A leucine flanked by lysines sat at the heart of this site on vacuolar ATP synthase subunit F from Vairimorpha, offering an antibody Fv a hydrophobic foothold on a highly charged surface. All structures and binding effects described here were computed, and none was measured.

Target sequence: MDYKTHNSVGILGDEDTINGFMISGIQLDTKNPNLIQVTYNTPEEDLKKMFTKLILRKDLALILVCDFVYEKILEEIKKYDGLIPSIIEIPSKIKCEH

Starting Fv: VH: EVQLVESGGGLVQPGGSLRLSCAASGFTGIIIIDHWVRQAPGKGLEWVASINTFVNLTSYADSVKGRFTISADTSKNTAYLQMNSLRAEDTAVYYCARQVLTRGDGGDILTERYWGQGTLVTVSS VL: DIQMTQSPSSLSASVGDRVTITCRASQSDIFLDAAWYQQKPGKAPKLLIYSTDNLQSGVPSRFSGSRSGTDFTLTISSLQPEDFATYYCQQEYLGFPGTFGQGTKVELK

Modelled complex:
Amino acid sequence: MDYKTHNSVGILGDEDTINGFMISGIQLDTKNPNLIQVTYNTPEEDLKKMFTKLILRKDLALILVCDFVYEKILEEIKKYDGLIPSIIEIPSKIKCEH
Amino acid sequence: EVQLVESGGGLVQPGGSLRLSCAASGFTGIIIIDHWVRQAPGKGLEWVASINTFVNLTSYADSVKGRFTISADTSKNTAYLQMNSLRAEDTAVYYCARQVLTRGDGGDILTERYWGQGTLVTVSS
Amino acid sequence: DIQMTQSPSSLSASVGDRVTITCRASQSDIFLDAAWYQQKPGKAPKLLIYSTDNLQSGVPSRFSGSRSGTDFTLTISSLQPEDFATYYCQQEYLGFPGTFGQGTKVELK
């Protein structure tokens, strides 16, 4: 039993970061995407909606949030009091851009 | 079971104001989004406004921006729609609707959507 | 606001017919979905389909939803007498509902 039960990872971050994690073996759920690509120009409103969807998933153990997103939704992350999924800030590959 | 009861509708002159209330009871769920949807007589459904207090997000249709304000009092489990500068074209039945999001199996997110009975707002001289 | 253009505005059909209603979004987006509602006169709308193709609990399996590009489709595989009503699509973005289509009245032929 049950090759569908696993600890999955969610990611809210830039294309290069997501591609890097996919290469290392993180699987994309194409029906309900656990890996959500955003840019610096993604509206904060959309980032909040994306965060809401990720924390509602039973299958995630943790959500990796790139630093440029994390700082924009910090208040929402602080209000999140769940133990699982855990919310982890990670550095983004777009930090060298202004 | 969730029950939604709208109140505050009535007859008002153009330029006037009304405040609609949507009292909810019997609620269970993780994330709640409250909405107002209106329907003019003989016309289709028009989304008006939404509020999500979990992420402090409000949204408005272009037709009501600057005139209507949605709010919620979570301690009273009640959403409000403050309608200012009312116009004849705002005449409609106003429904409150509640979306409740809960965790499903695996990556699924379950949604339930509840509707009130509607309250009539008439804007006429 | 993403606009949803619903077609047709009305249709006439017989019991047993396959009925297809389409809602076209004004822009393409991978996070865009549609919900579908049924409304009978004097009643609040009833949700049929959410997130494009998820059948709401208690809704008969003759109702289904699908997507091709910017076109969202509600299909009733075999129309029943209780299915004569007005149907609305509603755009959803990241699971959050927004604007409605103009509606489609399904009438007995």

HC and LC mark the binder's heavy and light chains, and residues without either label belong to the target. Numbering runs sequentially along each chain, which makes the central leucine L56.

## Mutant 1

The starting Fv, as the first working design, received L to F at HC position 101 and L to H at LC position 94. HC L101 had rested on L56, and LC L94 among D46, K49, M50 and K53. The pair seemed unfavorable to predicted binding and was dropped. The phenylalanine still met L56, but the histidine kept only K49, suggesting that a polar ring fitted this patch less well than leucine.

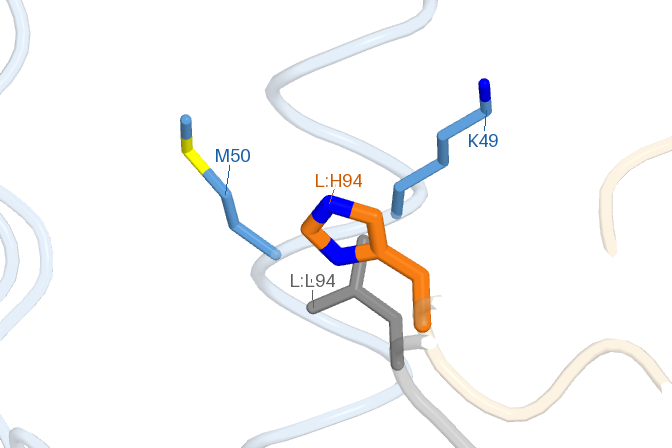
L to H at LC position 94 near K49 and M50, with the old binder overlaid on the new pose, the old side chain gray, the new orange and target residues blue. Throughout, dashed lines are the polar contacts of just the one model drawn; some don't hold up in repeat predictions, and the text doesn't count them.

## Mutant 2

F to L at HC position 54 came with L to V at LC position 94. HC F54 had lain against I55 and hydrogen-bonded through its backbone to K79, while LC L94 filled its patch around M50. With these substitutions, the model suggested, the binder might well bind far less avidly, and both were discarded. No reliable pose emerged, so contacts could not explain the loss.

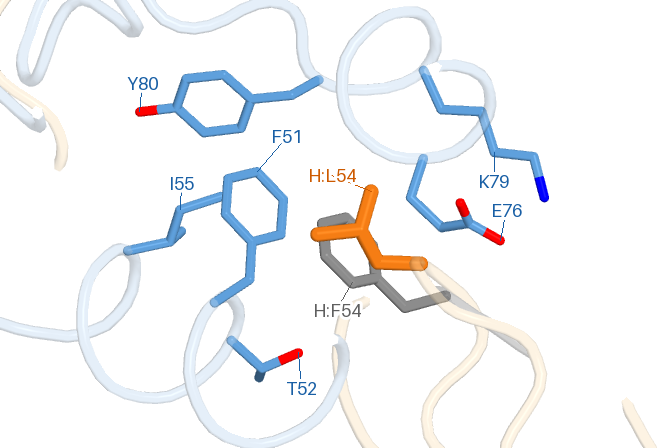
F to L at HC position 54, with F51, T52, I55, E76, K79 and Y80.

## Mutant 3

This mutant combined G to P at HC position 107 with D to E at LC position 33. The glycine had only grazed N32, R57 and D59, and the aspartate had no stable contact. Predicted binding went up, and both substitutions entered the working design. The proline settled against Y3, N32 and D59, while LC E33 found no partner. Proline probably added surface and stiffened CDR-H3, though it was not tested alone.

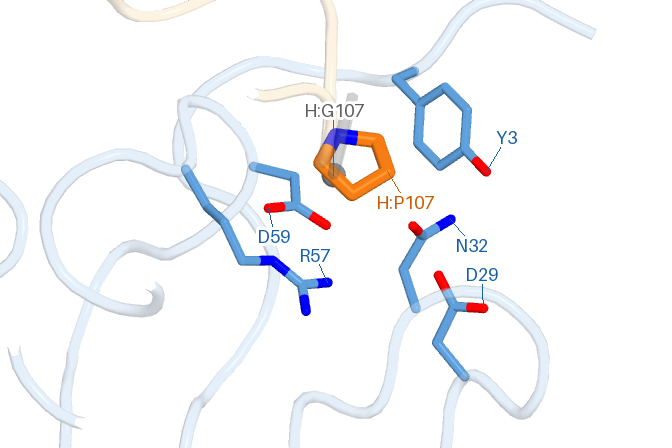
G to P at HC position 107, with Y3, D29, N32, R57 and D59.

## Mutant 4

I to N at HC position 30 accompanied D to N at LC position 29 and F to W at LC position 31. HC I30 had touched L56, LC F31 had touched I36 and M50, and LC D29 had no lasting contact. In the working design, the trio appeared favorable to computed binding and was kept. Neither asparagine engaged the target, but the tryptophan spanned P33, I36 and K53, and LC Y93 gained packing and a hydrogen bond with D46. The broader ring may have helped, but the credit could not be divided.

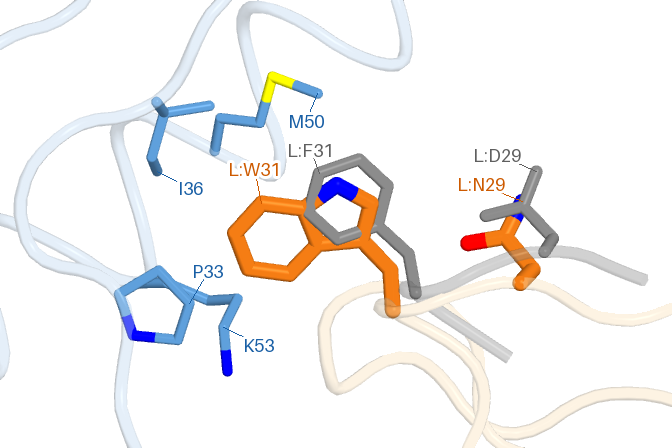
F to W at LC position 31 and D to N at LC position 29, with P33, I36, M50 and K53.

## Mutant 5

N to A at HC position 52 replaced a CDR-H2 residue with no consistent target contact. The prediction was that the binder might well hold on more avidly, so alanine was carried forward. It made no stable contact either, but HC F54 traded I55 and K79 for T52, and the HC V55 backbone regained a hydrogen bond to K48. The smaller side chain perhaps let the loop settle differently.

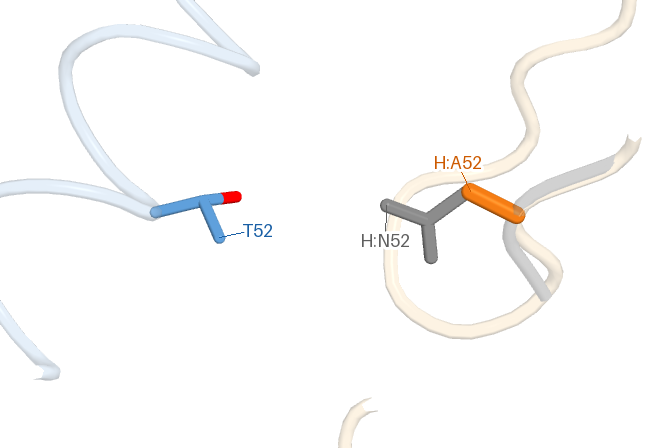
N to A at HC position 52, with the target's T52.

## Mutant 6

D to E at HC position 108 lengthened an acid that by then merely brushed L56. Modelled binding stayed put, and aspartate remained. Glutamate likewise only skimmed L56, so the extra methylene apparently reached nothing useful.

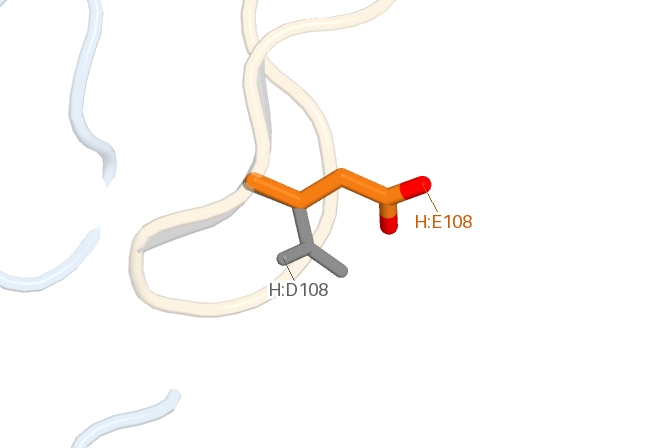
D to E at HC position 108, with no target residue near enough to draw.

## Mutant 7

N to D at HC position 30 put a charge where asparagine had no regular partner. The substitution seemed inconsequential for predicted binding and was not adopted. HC F54 shifted from T52 to I55, but the aspartate stayed unengaged, which probably explained why its charge mattered little.

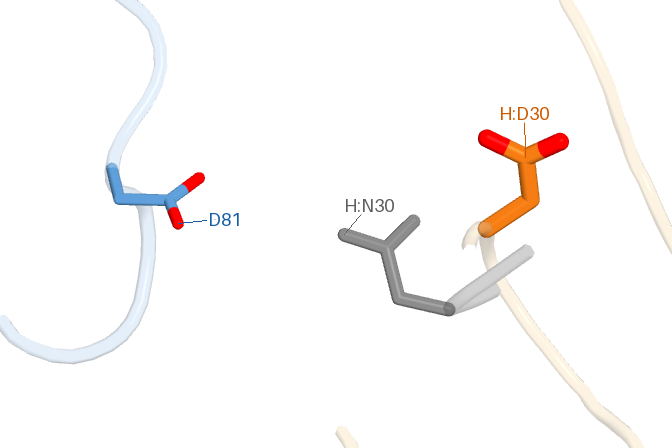
N to D at HC position 30, with D81.

## Mutant 8

F to Y at LC position 96 added a hydroxyl to a ring lying against K49. By the computation, the binder might well bind just as before, so phenylalanine stayed. Tyrosine kept the K49 contact. Elsewhere, HC F54 left T52 for I55 and K79, gaining a backbone hydrogen bond as HC V55 lost its own to K48, a trade that may have balanced out.

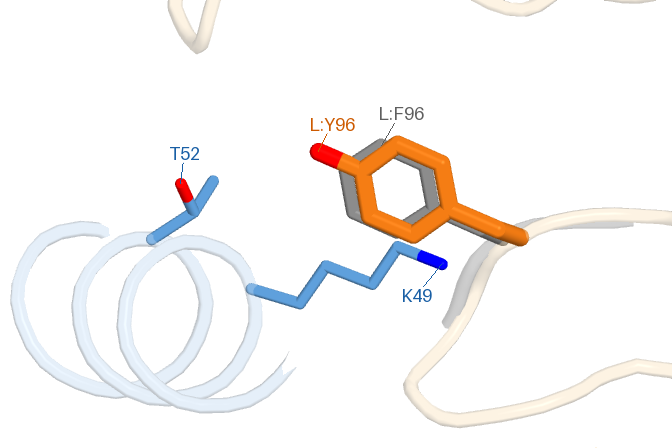
F to Y at LC position 96, with K49 and T52.

## Mutant 9

I to V at HC position 31 was paired with Y to H at LC position 93. The isoleucine had touched T52 and L56, and the tyrosine had leaned on D46 and hydrogen-bonded to it. Expected binding held about level, and neither substitution was kept. Valine retained only L56, histidine scarcely reached D46 and K49, and LC W31 lost K53. Those lost contacts apparently contributed little.

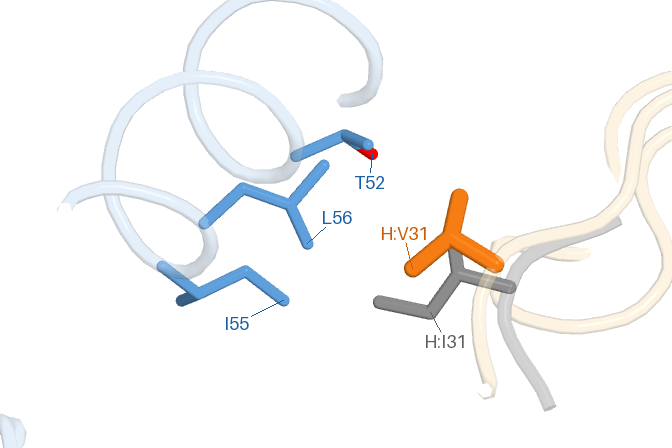
I to V at HC position 31, with T52, I55 and L56.

## Mutant 10

I to V at HC position 31 was then tried alone, shortening the side chain that lay on T52 and L56. It appeared to make little difference to computed binding, and isoleucine stayed. Valine again held L56 without T52, suggesting that the T52 contact was dispensable here.

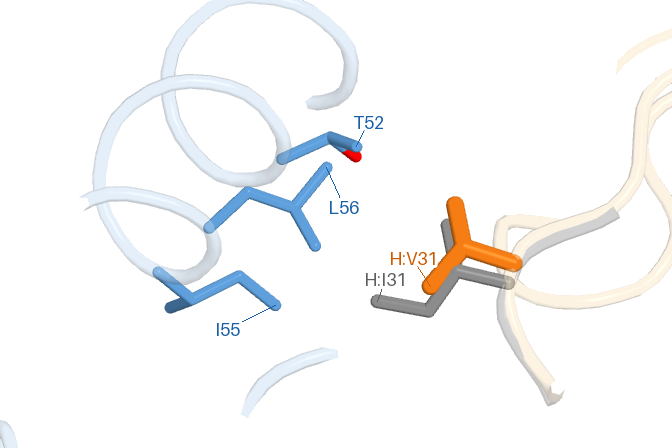
The lone substitution of I to V at HC position 31, beside T52, I55 and L56.

## Mutant 11

I to R at HC position 109 joined L to V at LC position 94. HC I109 had covered K53 and L56, and LC L94 had met D46, K49, M50 and K53. The binder might well bind less avidly with this pair, according to the model, and it was set aside. Arginine lost K53 and valine lost D46. A positive charge probably suited the lysine-rich surface poorly, although the shorter valine could also have been responsible.

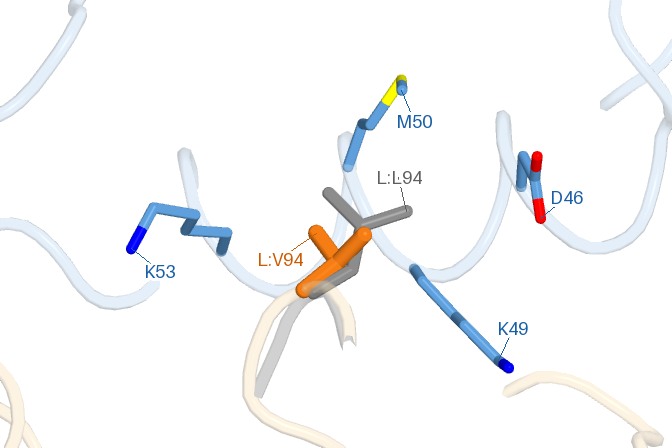
L to V at LC position 94, with D46, K49, M50 and K53.

## Mutant 12

R to P at HC position 103 came with T to D at HC position 111. The arginine had hydrogen-bonded to the backbones of I55 and I84 and rested on L56 and R57, while the threonine had no firm contact. Predicted binding rose, and both substitutions joined the working design. Proline gave up those hydrogen bonds but lay on L56 and K58, and the HC G104 backbone gained a hydrogen bond to K58. HC D111 remained unengaged. A stiffer loop, less positive charge near a basic surface, or both could have accounted for the gain.

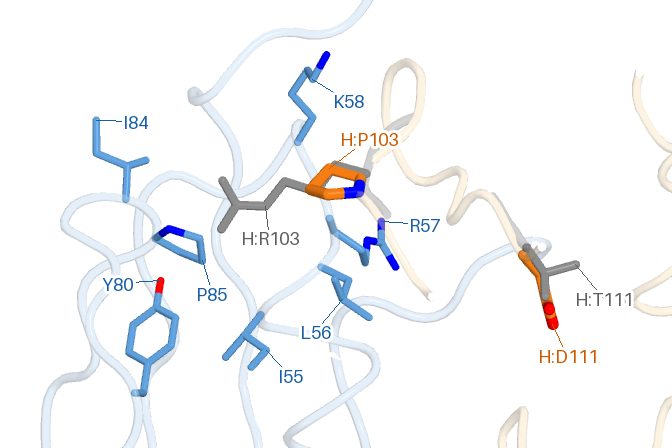
R to P at HC position 103 and T to D at HC position 111, with I55, L56, R57, K58 and I84 among the residues drawn.

## Mutant 13

Y to R at LC position 93 replaced the ring that hydrogen-bonded to D46. The substitution seemed neutral for modelled binding and was left out. Arginine formed a salt bridge with D46 but came close to the like-charged K49, which may have cancelled the benefit. HC G104 also lost its bond to K58, and LC W31 its contact with P33.

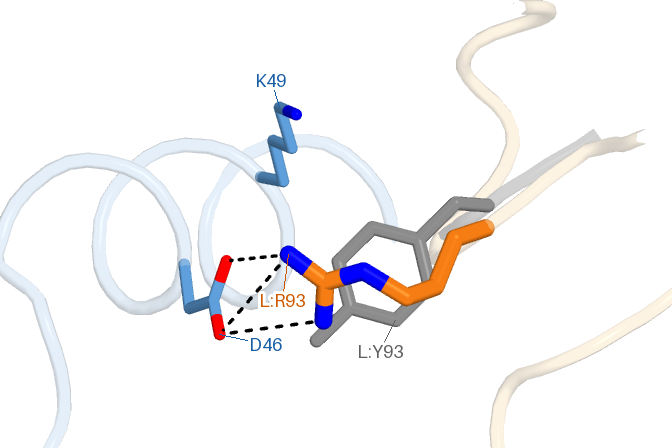
Y to R at LC position 93, with D46 and K49.

## Mutant 14

V to F at HC position 55 accompanied L to Y at LC position 94. HC V55 had touched K48 and E76, with a backbone hydrogen bond to K48, and LC L94 had occupied its usual patch. The prediction indicated that the binder might well grip less avidly, so neither was retained. Phenylalanine exchanged K48 for T52, tyrosine kept only K49 and M50, and LC W31 lost M50. HC F54 gained a backbone bond to K79 and LC F96 reached T52, but one or both new rings were probably too bulky.

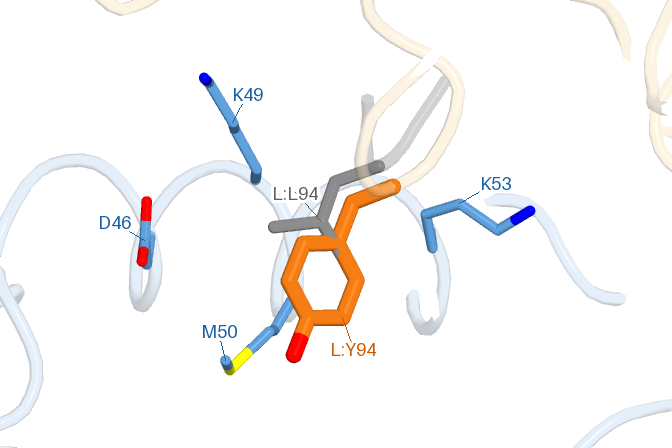
L to Y at LC position 94, with D46, K49, M50 and K53.

## Mutant 15

L to E at HC position 57 placed an acid where leucine had lain across E45, K48 and K49. Computed binding stayed about where it was, and leucine remained. Glutamate formed a salt bridge with K48 but lost K49 and sat near the like-charged E45, while HC G104 lost its bond to K58. Gains and penalties plausibly offset each other.

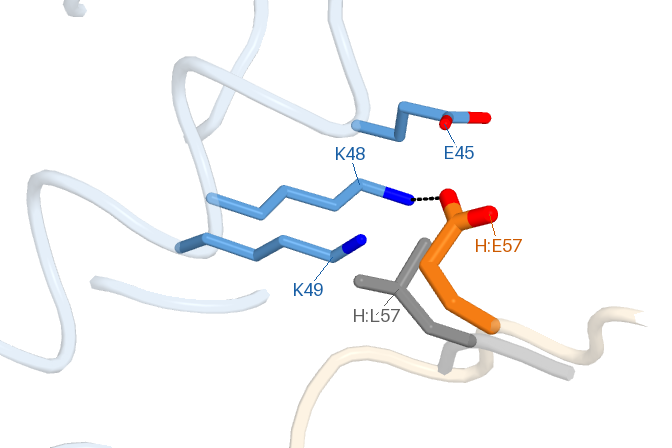
L to E at HC position 57, with E45, K48 and K49.

## What the predictions favored

The best design overall was mutant 12, which had a confidently modelled interface and was predicted to bind far better than the start. It had acquired HC N30, A52, P103, P107 and D111, along with LC N29, W31 and E33.

Final Fv: VH: EVQLVESGGGLVQPGGSLRLSCAASGFTGNIIIDHWVRQAPGKGLEWVASIATFVNLTSYADSVKGRFTISADTSKNTAYLQMNSLRAEDTAVYYCARQVLTPGDGPDILDERYWGQGTLVTVSS VL: DIQMTQSPSSLSASVGDRVTITCRASQSNIWLEAAWYQQKPGKAPKLLIYSTDNLQSGVPSRFSGSRSGTDFTLTISSLQPEDFATYYCQQEYLGFPGTFGQGTKVELK

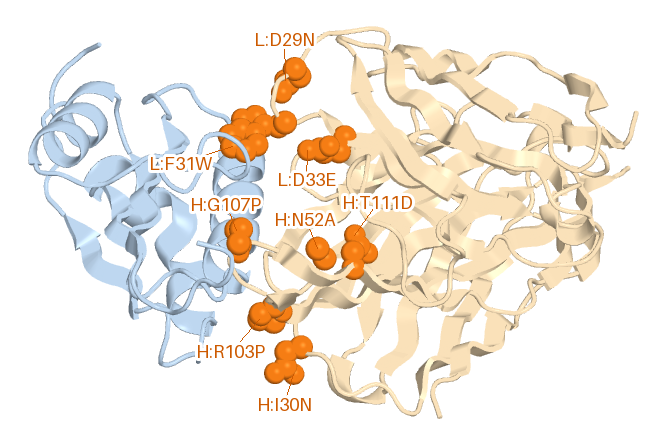
The final complex, with the target pale blue, the binder pale orange and side chains that differ from the start as orange spheres.

The predictions favored nonpolar cover for L56, supplied by HC I31, L101, P103 and I109, with valine serving equally at HC position 31. They favored a CDR-H3 carrying prolines at positions 103 and 107, whose neighboring glycines made backbone hydrogen bonds to K58 and D59. In CDR-H2, a small alanine at HC position 52 was the only gain isolated to one substitution, while HC F54, V55 and L57 provided hydrophobic packing around I55, K48 and K49. On the light chain, the preferred design had a broad aromatic at position 31, over P33, I36 and M50, and leucine at position 94. Either phenylalanine or tyrosine suited LC position 96.

The predictions argued most consistently against replacing LC L94, since every mutant with histidine, valine or tyrosine there fared worse. Each also carried a heavy-chain substitution, so HC L54, F55, F101 and R109 remained suspect too. New salt bridges brought no predicted gain where a like charge stood next to the partner. This charged surface seemed best met by well-fitted nonpolar side chains and backbone hydrogen bonds.